The target was the C-terminal domain of glutathione S-transferase D1 from Drosophila melanogaster.

Target sequence: CPKKRAVINQRLYFDMGTLYQSFANYYYPQVFAKAPADPEAFKKIEAAFEFLNTFLEGQDYAAGDSLTVADIALVATVSTFEVAKFEISKYANVNRWYENAKKVTPGWEENWAGCLEFKKYF

Starting nanobody, numbered sequentially rather than by an antibody scheme: EVQLVESGGGLVQPGGSLTLSCAASGSTLDGYALAWYRQAPGKKRELVAGIMPWLPAEYMDSVKGRFTISRDNAKNSVYLQMNSLRAEDTAVYYCAATNLSDLSKEYWGQGTLVTVSS

Predicted starting complex, target first:
Amino acid sequence: CPKKRAVINQRLYFDMGTLYQSFANYYYPQVFAKAPADPEAFKKIEAAFEFLNTFLEGQDYAAGDSLTVADIALVATVSTFEVAKFEISKYANVNRWYENAKKVTPGWEENWAGCLEFKKYF
Amino acid sequence: EVQLVESGGGLVQPGGSLTLSCAASGSTLDGYALAWYRQAPGKKRELVAGIMPWLPAEYMDSVKGRFTISRDNAKNSVYLQMNSLRAEDTAVYYCAATNLSDLSKEYWGQGTLVTVSS
């Protein structure tokens, strides 16, 4: 369906251009360049999560009523935020979606197992 | 605590290839940001390549297309494949790991020398 594909593509562009980019802009300078935290870059993360929270309102998956590649991509990006201890639970629709998506996403058990091993050191 | 040990440095001719290895002990690398840095004599240490968990690798412009960073969580290791080496790549190369959940926790190897010379 062309309309469904258009939504899937929009969600993939959001993941790459907004959500992932907000992670990179905040964390990469701190991690790789040893720069201090940038509060303006952090606000862009919060804005990205507010946007994600809004388009998940009233729907089970990123592009509608069924799991798509958009969910898989977004789960990978959101899990990296979770490892960095970003407070996902502040965003009710994202939190609901993320907890469900972890249960139904192909390959999630491998991705989550890596995250769980990491969390043992906290 | 993570301990990092680099290996694979040496003397190589321009245009040659070398693979650097960095083995970790004391902890797994799964939630760590991993990077290779280098420092030539009289210069500041600079990022060569970095890789986050589950995200694409980043490279300094001068090594794009020639160097590849990779991680192998099963072997608890990170690698730097260096191809088409140039004299300006001569430096001590350092492996680094940064705890993504606590950025103040970072670990460094002792370094391995790469010399690109005729």

Every structure and binding outcome here was predicted by computer, and none was measured in an assay.

Predicted binding by the N99L/S101I mutant fell far behind that of the starting design, which remained the incumbent. In CDR3, Ser101 had hydrogen-bonded to the backbone of target Val83 and rested against Lys85, while the binder's Asn99 had no steady contact. Isoleucine lacks the hydroxyl for such a bond, but no reliable pose emerged to show which mutation mattered.

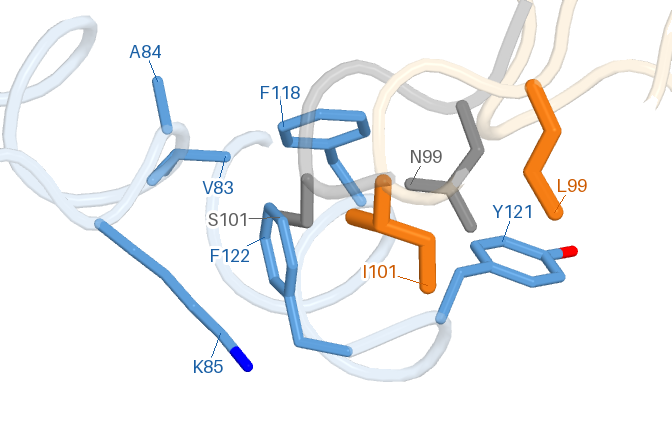
S101I and N99L near target Val83, Ala84 and Lys85, with old side chains gray, new ones orange and target residues blue. Here and below, any dashes link polar atoms that lie close in one sampled model; the text follows the consensus of the predictions, so the two can differ.

With Y32R and T98A, modelled binding dropped sharply, and the mutant could not be placed with confidence. Thr98 in CDR3 had touched target Val31 and hydrogen-bonded to Lys34, a bond alanine's side chain cannot make. Tyr32 in CDR1 had no consistent target contact, though it may have supported the loops.

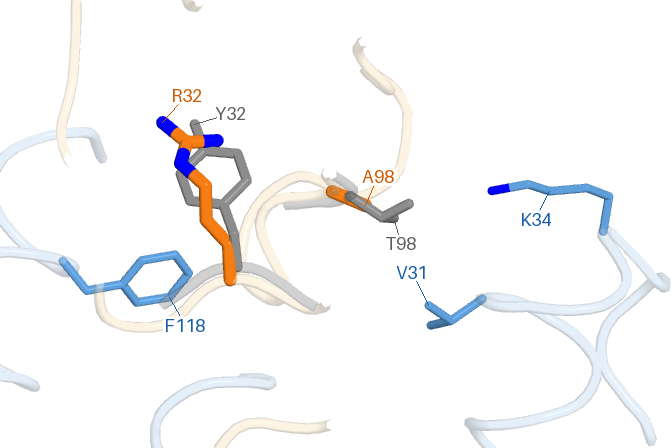
T98A and Y32R overlaid on the earlier pose, near target Val31 and Lys34.

For M52L with W54F, the predicted effect on complex formation was negligible, and the incumbent stayed. In CDR2, Leu52 kept methionine's contacts with target Phe23, Tyr28 and Phe32 but lost Tyr27 and Val31. The binder's Phe54 held on to target Thr80 and traded Val83 for Ala76, Ser79 and Trp112, so gains and losses may have cancelled.

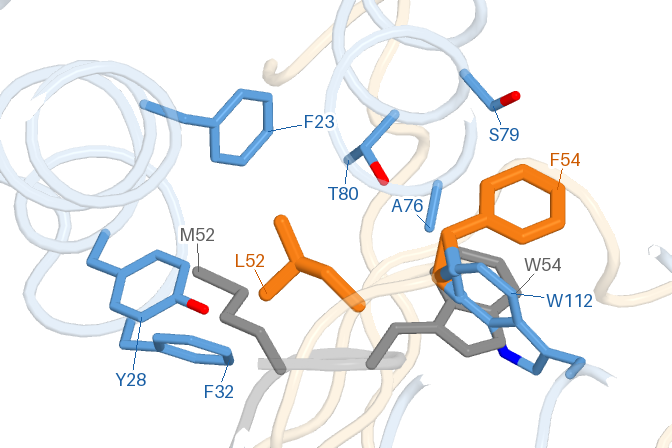
W54F and M52L among target Phe23, Tyr28, Phe32, Thr80 and Trp112.

Computed binding by the L55F/E106D mutant surpassed the incumbent's, and both mutations were carried forward. Phe55 in CDR2 kept leucine's contacts with target Tyr20, Phe23 and Thr80 and added Thr77. In CDR3, the shorter Asp106 preserved glutamate's salt bridge to target Lys34 but no longer lay against it. The larger ring may have helped, though neither mutation was tested alone.

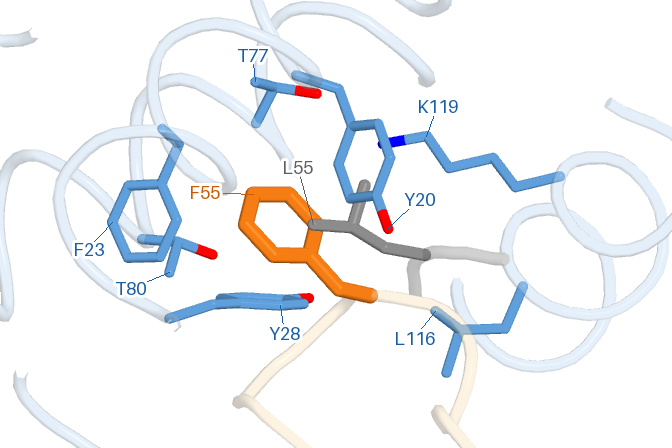
L55F beside target Tyr20, Phe23, Thr77 and Thr80.

Next came T98Y, and binding fell steeply in the model. No trustworthy pose remained. Tyrosine has a hydroxyl too, but its ring was probably too large for the spot threonine had occupied beside target Val31 and Lys34.

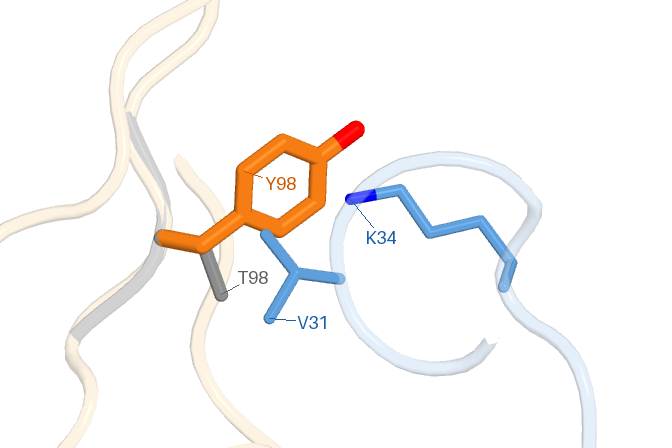
T98Y superimposed on the earlier pose, with target Val31 and Lys34.

The predicted consequence of D106L was a large loss of binding, with no dependable structure for the complex. Leucine is close to aspartate in size but uncharged, which suggested that the salt bridge to target Lys34 was an important anchor.

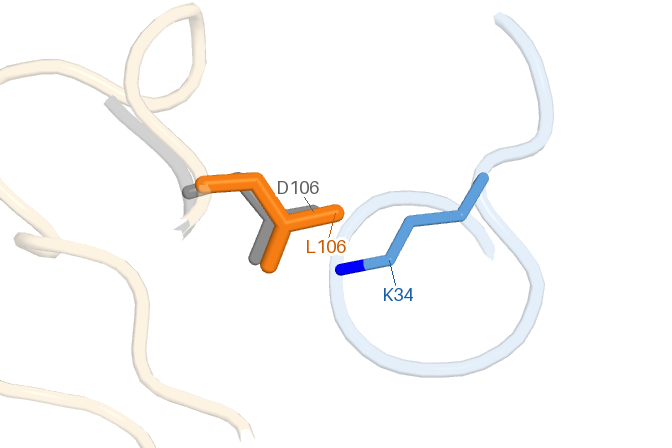
D106L placed on the earlier pose, next to target Lys34.

Modelled binding by the G50Y/L100I mutant trailed the incumbent's by a wide margin. In CDR2, Gly50 had only grazed target Phe32, whereas tyrosine pressed against both Tyr28 and Phe32. In CDR3, Ile100 kept target Ala84 but exchanged Val83 for Val31. The binder's Glu58 also lost a hydrogen bond to target Tyr20, hinting that the new side chains had shifted the fit.

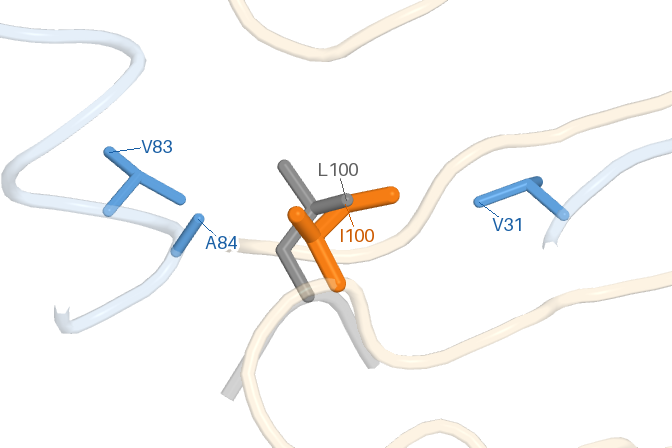
L100I with target Val31, Val83 and Ala84.

When P53A and L103I were tried, predicted binding declined. Ala53 in CDR2 still touched target Thr80 but lacked proline's backbone hydrogen bond to it. Ile103 in CDR3 kept target Gln30 and added Val31. Proline's rigidity may have helped position its loop, although the pairing left the cause open.

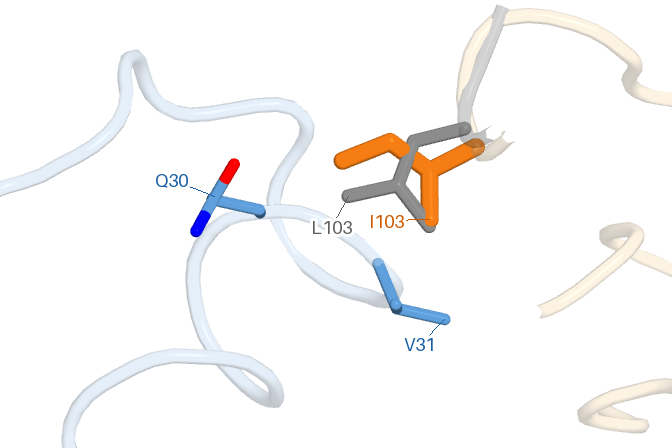
L103I alongside target Gln30 and Val31.

For F55G, the computed result was a gain in binding, making this mutant the incumbent. Removing the ring gave up its contacts with target Tyr20, Phe23, Thr77 and Thr80, leaving only a brush with Lys120. However, the binder's neighbouring Trp54 gained a hydrogen bond to target Tyr20 and contacts with Phe23 and Val83. Glycine plausibly gave the tryptophan room or flexibility to settle in, outweighing even the loss of the backbone bond from binder Pro53 to target Thr80.

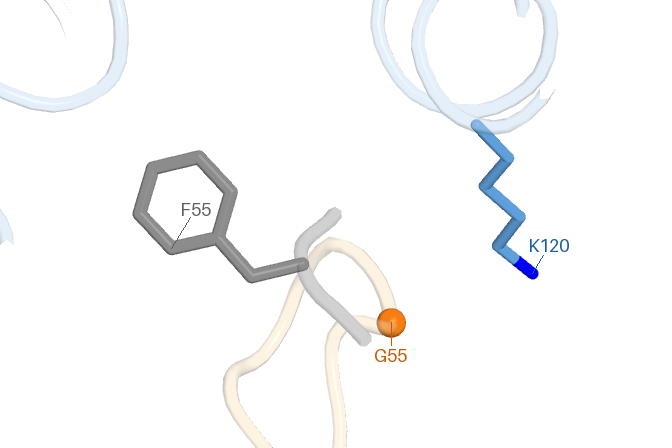
F55G near target Lys120, with the old binder overlaid on the new pose.

Binding by the T98P/D106K mutant was predicted to lag far behind the incumbent's, and no convincing pose was found. Both positions had engaged target Lys34. Proline removed the hydrogen-bonding hydroxyl, while lysine replaced an attractive charge with a presumably repulsive one.

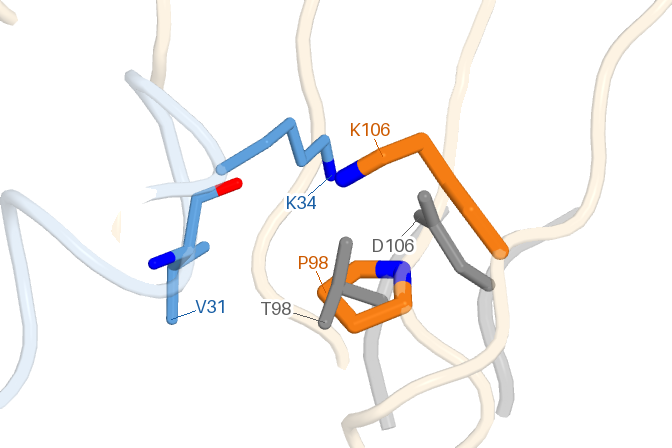
T98P and D106K mapped onto the earlier pose, beside target Val31 and Lys34.

With L100T and L103D, computed binding plunged and the pose became uncertain. These CDR3 leucines had leaned on target Val83 and Gln30, respectively. Smaller, polar replacements probably covered those helical surfaces poorly, and aspartate is costly to bury.

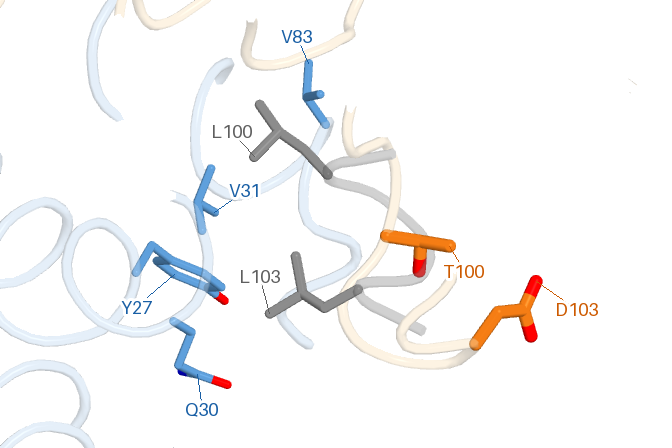
L100T and L103D on the earlier pose, near target Gln30, Val31 and Val83.

The modelled effect of P56F with D106E was stronger binding, and this mutant became the incumbent. Pro56 in CDR2 had only skimmed target Tyr20 and Tyr28, while phenylalanine settled against Tyr20 and Lys120, whose ring and long carbon chain can both suit an aromatic partner. The restored Glu106 kept the salt bridge to target Lys34 and lay against it again. Either mutation could have contributed.

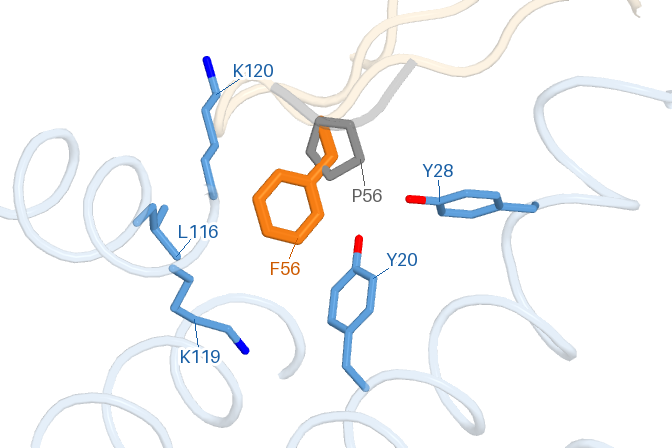
P56F among target Tyr20, Tyr28 and Lys120.

Predicted binding by the G50H/F56Y mutant fell short of the incumbent's. His50 reached target Tyr28 and Phe32, while the binder's Tyr56 kept target Tyr20, swapped Lys120 for Leu116 and hydrogen-bonded to Lys119. Those additions may have been outweighed elsewhere: binder Glu58 left target Tyr28, and binder Thr98 lost its bond to target Lys34.

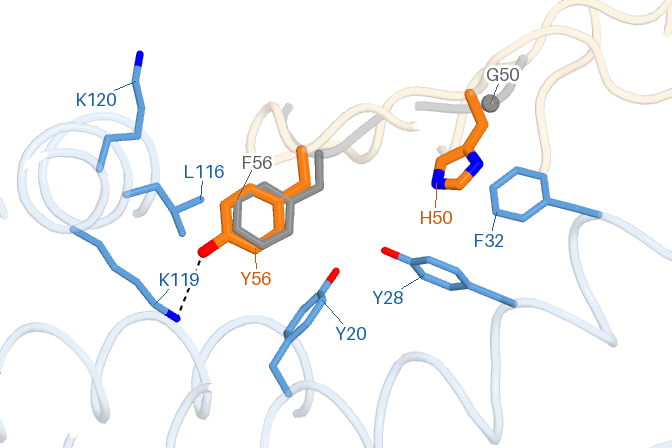
F56Y and G50H with target Tyr20, Tyr28, Phe32, Leu116 and Lys119.

T98I and S101E were tried together, and binding dropped heavily in the model. Ile98 retained the contact with target Val31 but could not hydrogen-bond to Lys34. The binder's Glu101 touched target Lys85, as serine had, without forming a salt bridge. The missing hydroxyl at position 98 was a plausible cause, though it was not isolated.

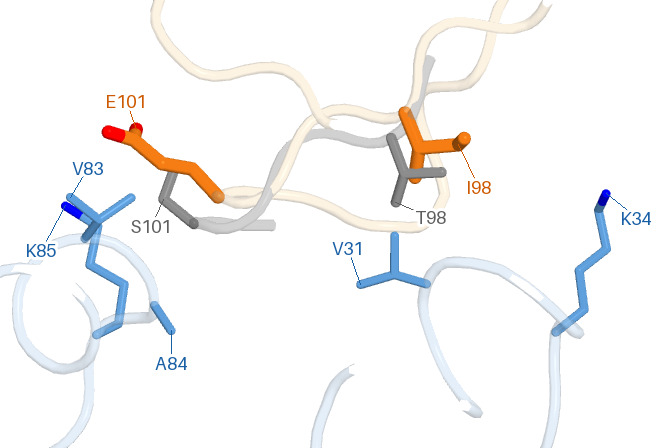
T98I and S101E near target Val31, Lys34 and Lys85.

For W54H with F56P, the predicted outcome was a loss of binding. Trp54 had spanned target Tyr20, Phe23, Thr80, Val83 and Leu116, whereas the smaller histidine hydrogen-bonded to Ser79 and touched Trp112. The binder's Pro56 kept target Tyr20 but lost Lys120. Reduced aromatic coverage seemed the likely reason.

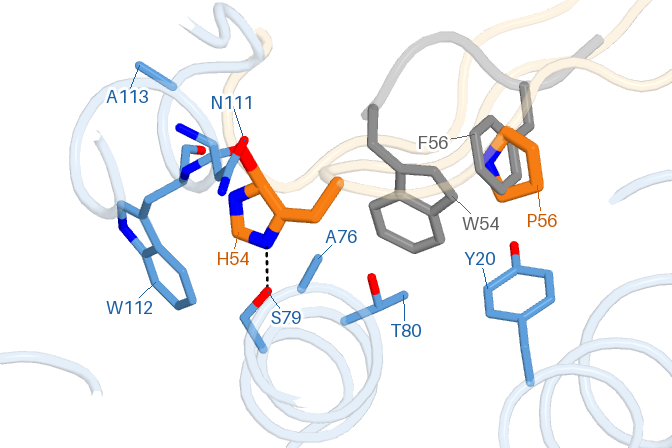
W54H and F56P beside target Tyr20, Ser79, Thr80 and Trp112.

Computed binding by the T98S/L103A mutant was far weaker than the incumbent's, with no reliable pose. Serine kept a hydroxyl but lacked the methyl group that may have met target Val31, and alanine removed most of the side chain that had reached target Gln30. Lost packing at either site could have been responsible.

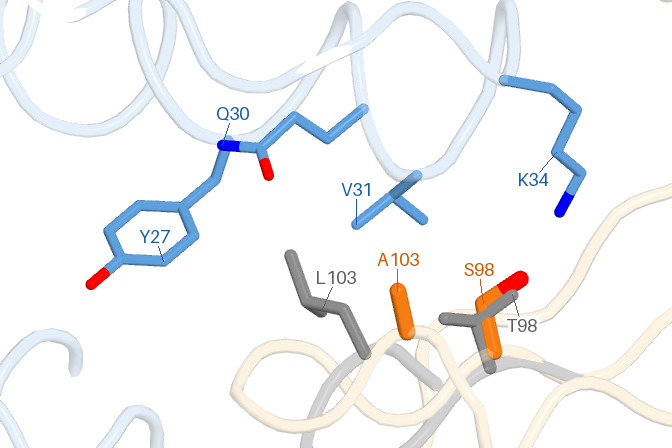
T98S and L103A overlaid on the earlier pose, with target Gln30, Val31 and Lys34.

With G50F and I51V, predicted binding fell a long way, and the complex could not be modelled confidently. Both original CDR2 residues had made only glancing contact with target Phe32. Crowding by a ring at position 50 would fit the tyrosine and histidine results, but each of these mutants carried a second mutation.

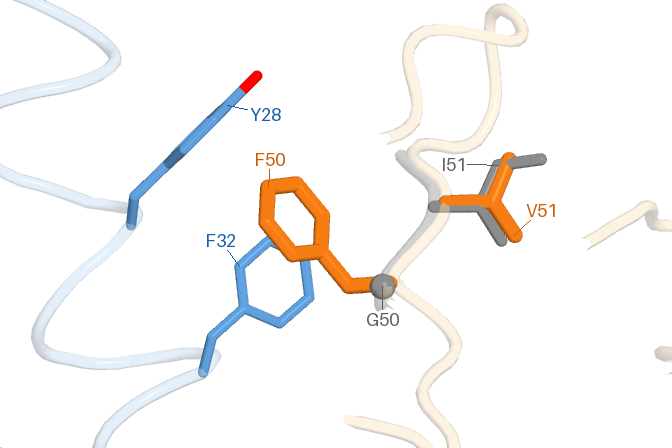
G50F and I51V superimposed on the earlier pose, near target Tyr28 and Phe32.

The best design overall was therefore the incumbent produced by P56F/D106E. It differed from the start only by L55G and P56F, since position 106 had returned to glutamate. Its predicted binding was far better than the starting design's, and its interface was modelled with confidence.

Final sequence: EVQLVESGGGLVQPGGSLTLSCAASGSTLDGYALAWYRQAPGKKRELVAGIMPWGFAEYMDSVKGRFTISRDNAKNSVYLQMNSLRAEDTAVYYCAATNLSDLSKEYWGQGTLVTVSS

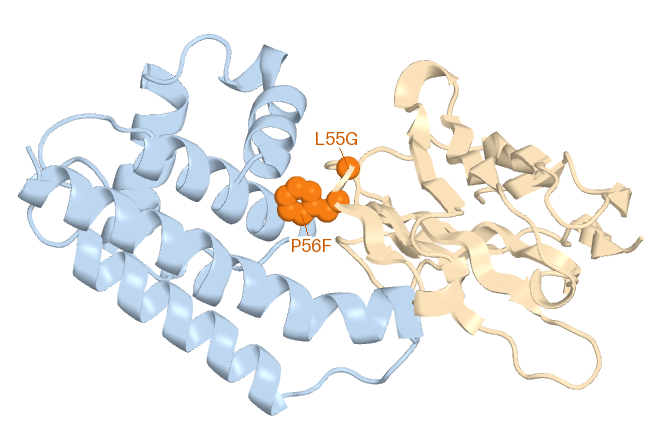
The whole final complex, with the target pale blue, the binder pale orange, and L55G and P56F marked by orange spheres.

Taken together, the predictions favored a binder that covered the target's helices with aromatic side chains and gripped the loop bearing Phe32 and Lys34. In CDR2, the best arrangement was Trp54 across target Tyr20, Phe23, Thr80, Val83 and Leu116, glycine at 55, and Phe56 against target Tyr20 and Lys120. The binder's Ala33, Ala35, Tyr37, Leu47 and Met52 surrounded target Phe32, although of these only position 52 was varied.

In CDR3, the predictions favored an acidic side chain at 106 for target Lys34, and threonine at 98 to bond to that lysine while touching Val31. Leucines at 100 and 103 and serine at 101 met target Val83, Gln30 and Lys85, respectively. The clearest things to avoid were losing the negative charge at 106 and putting a bulky ring at 98. Paired mutations also argued, less directly, against rings at 50, histidine at 54, and small or polar replacements for the CDR3 leucines.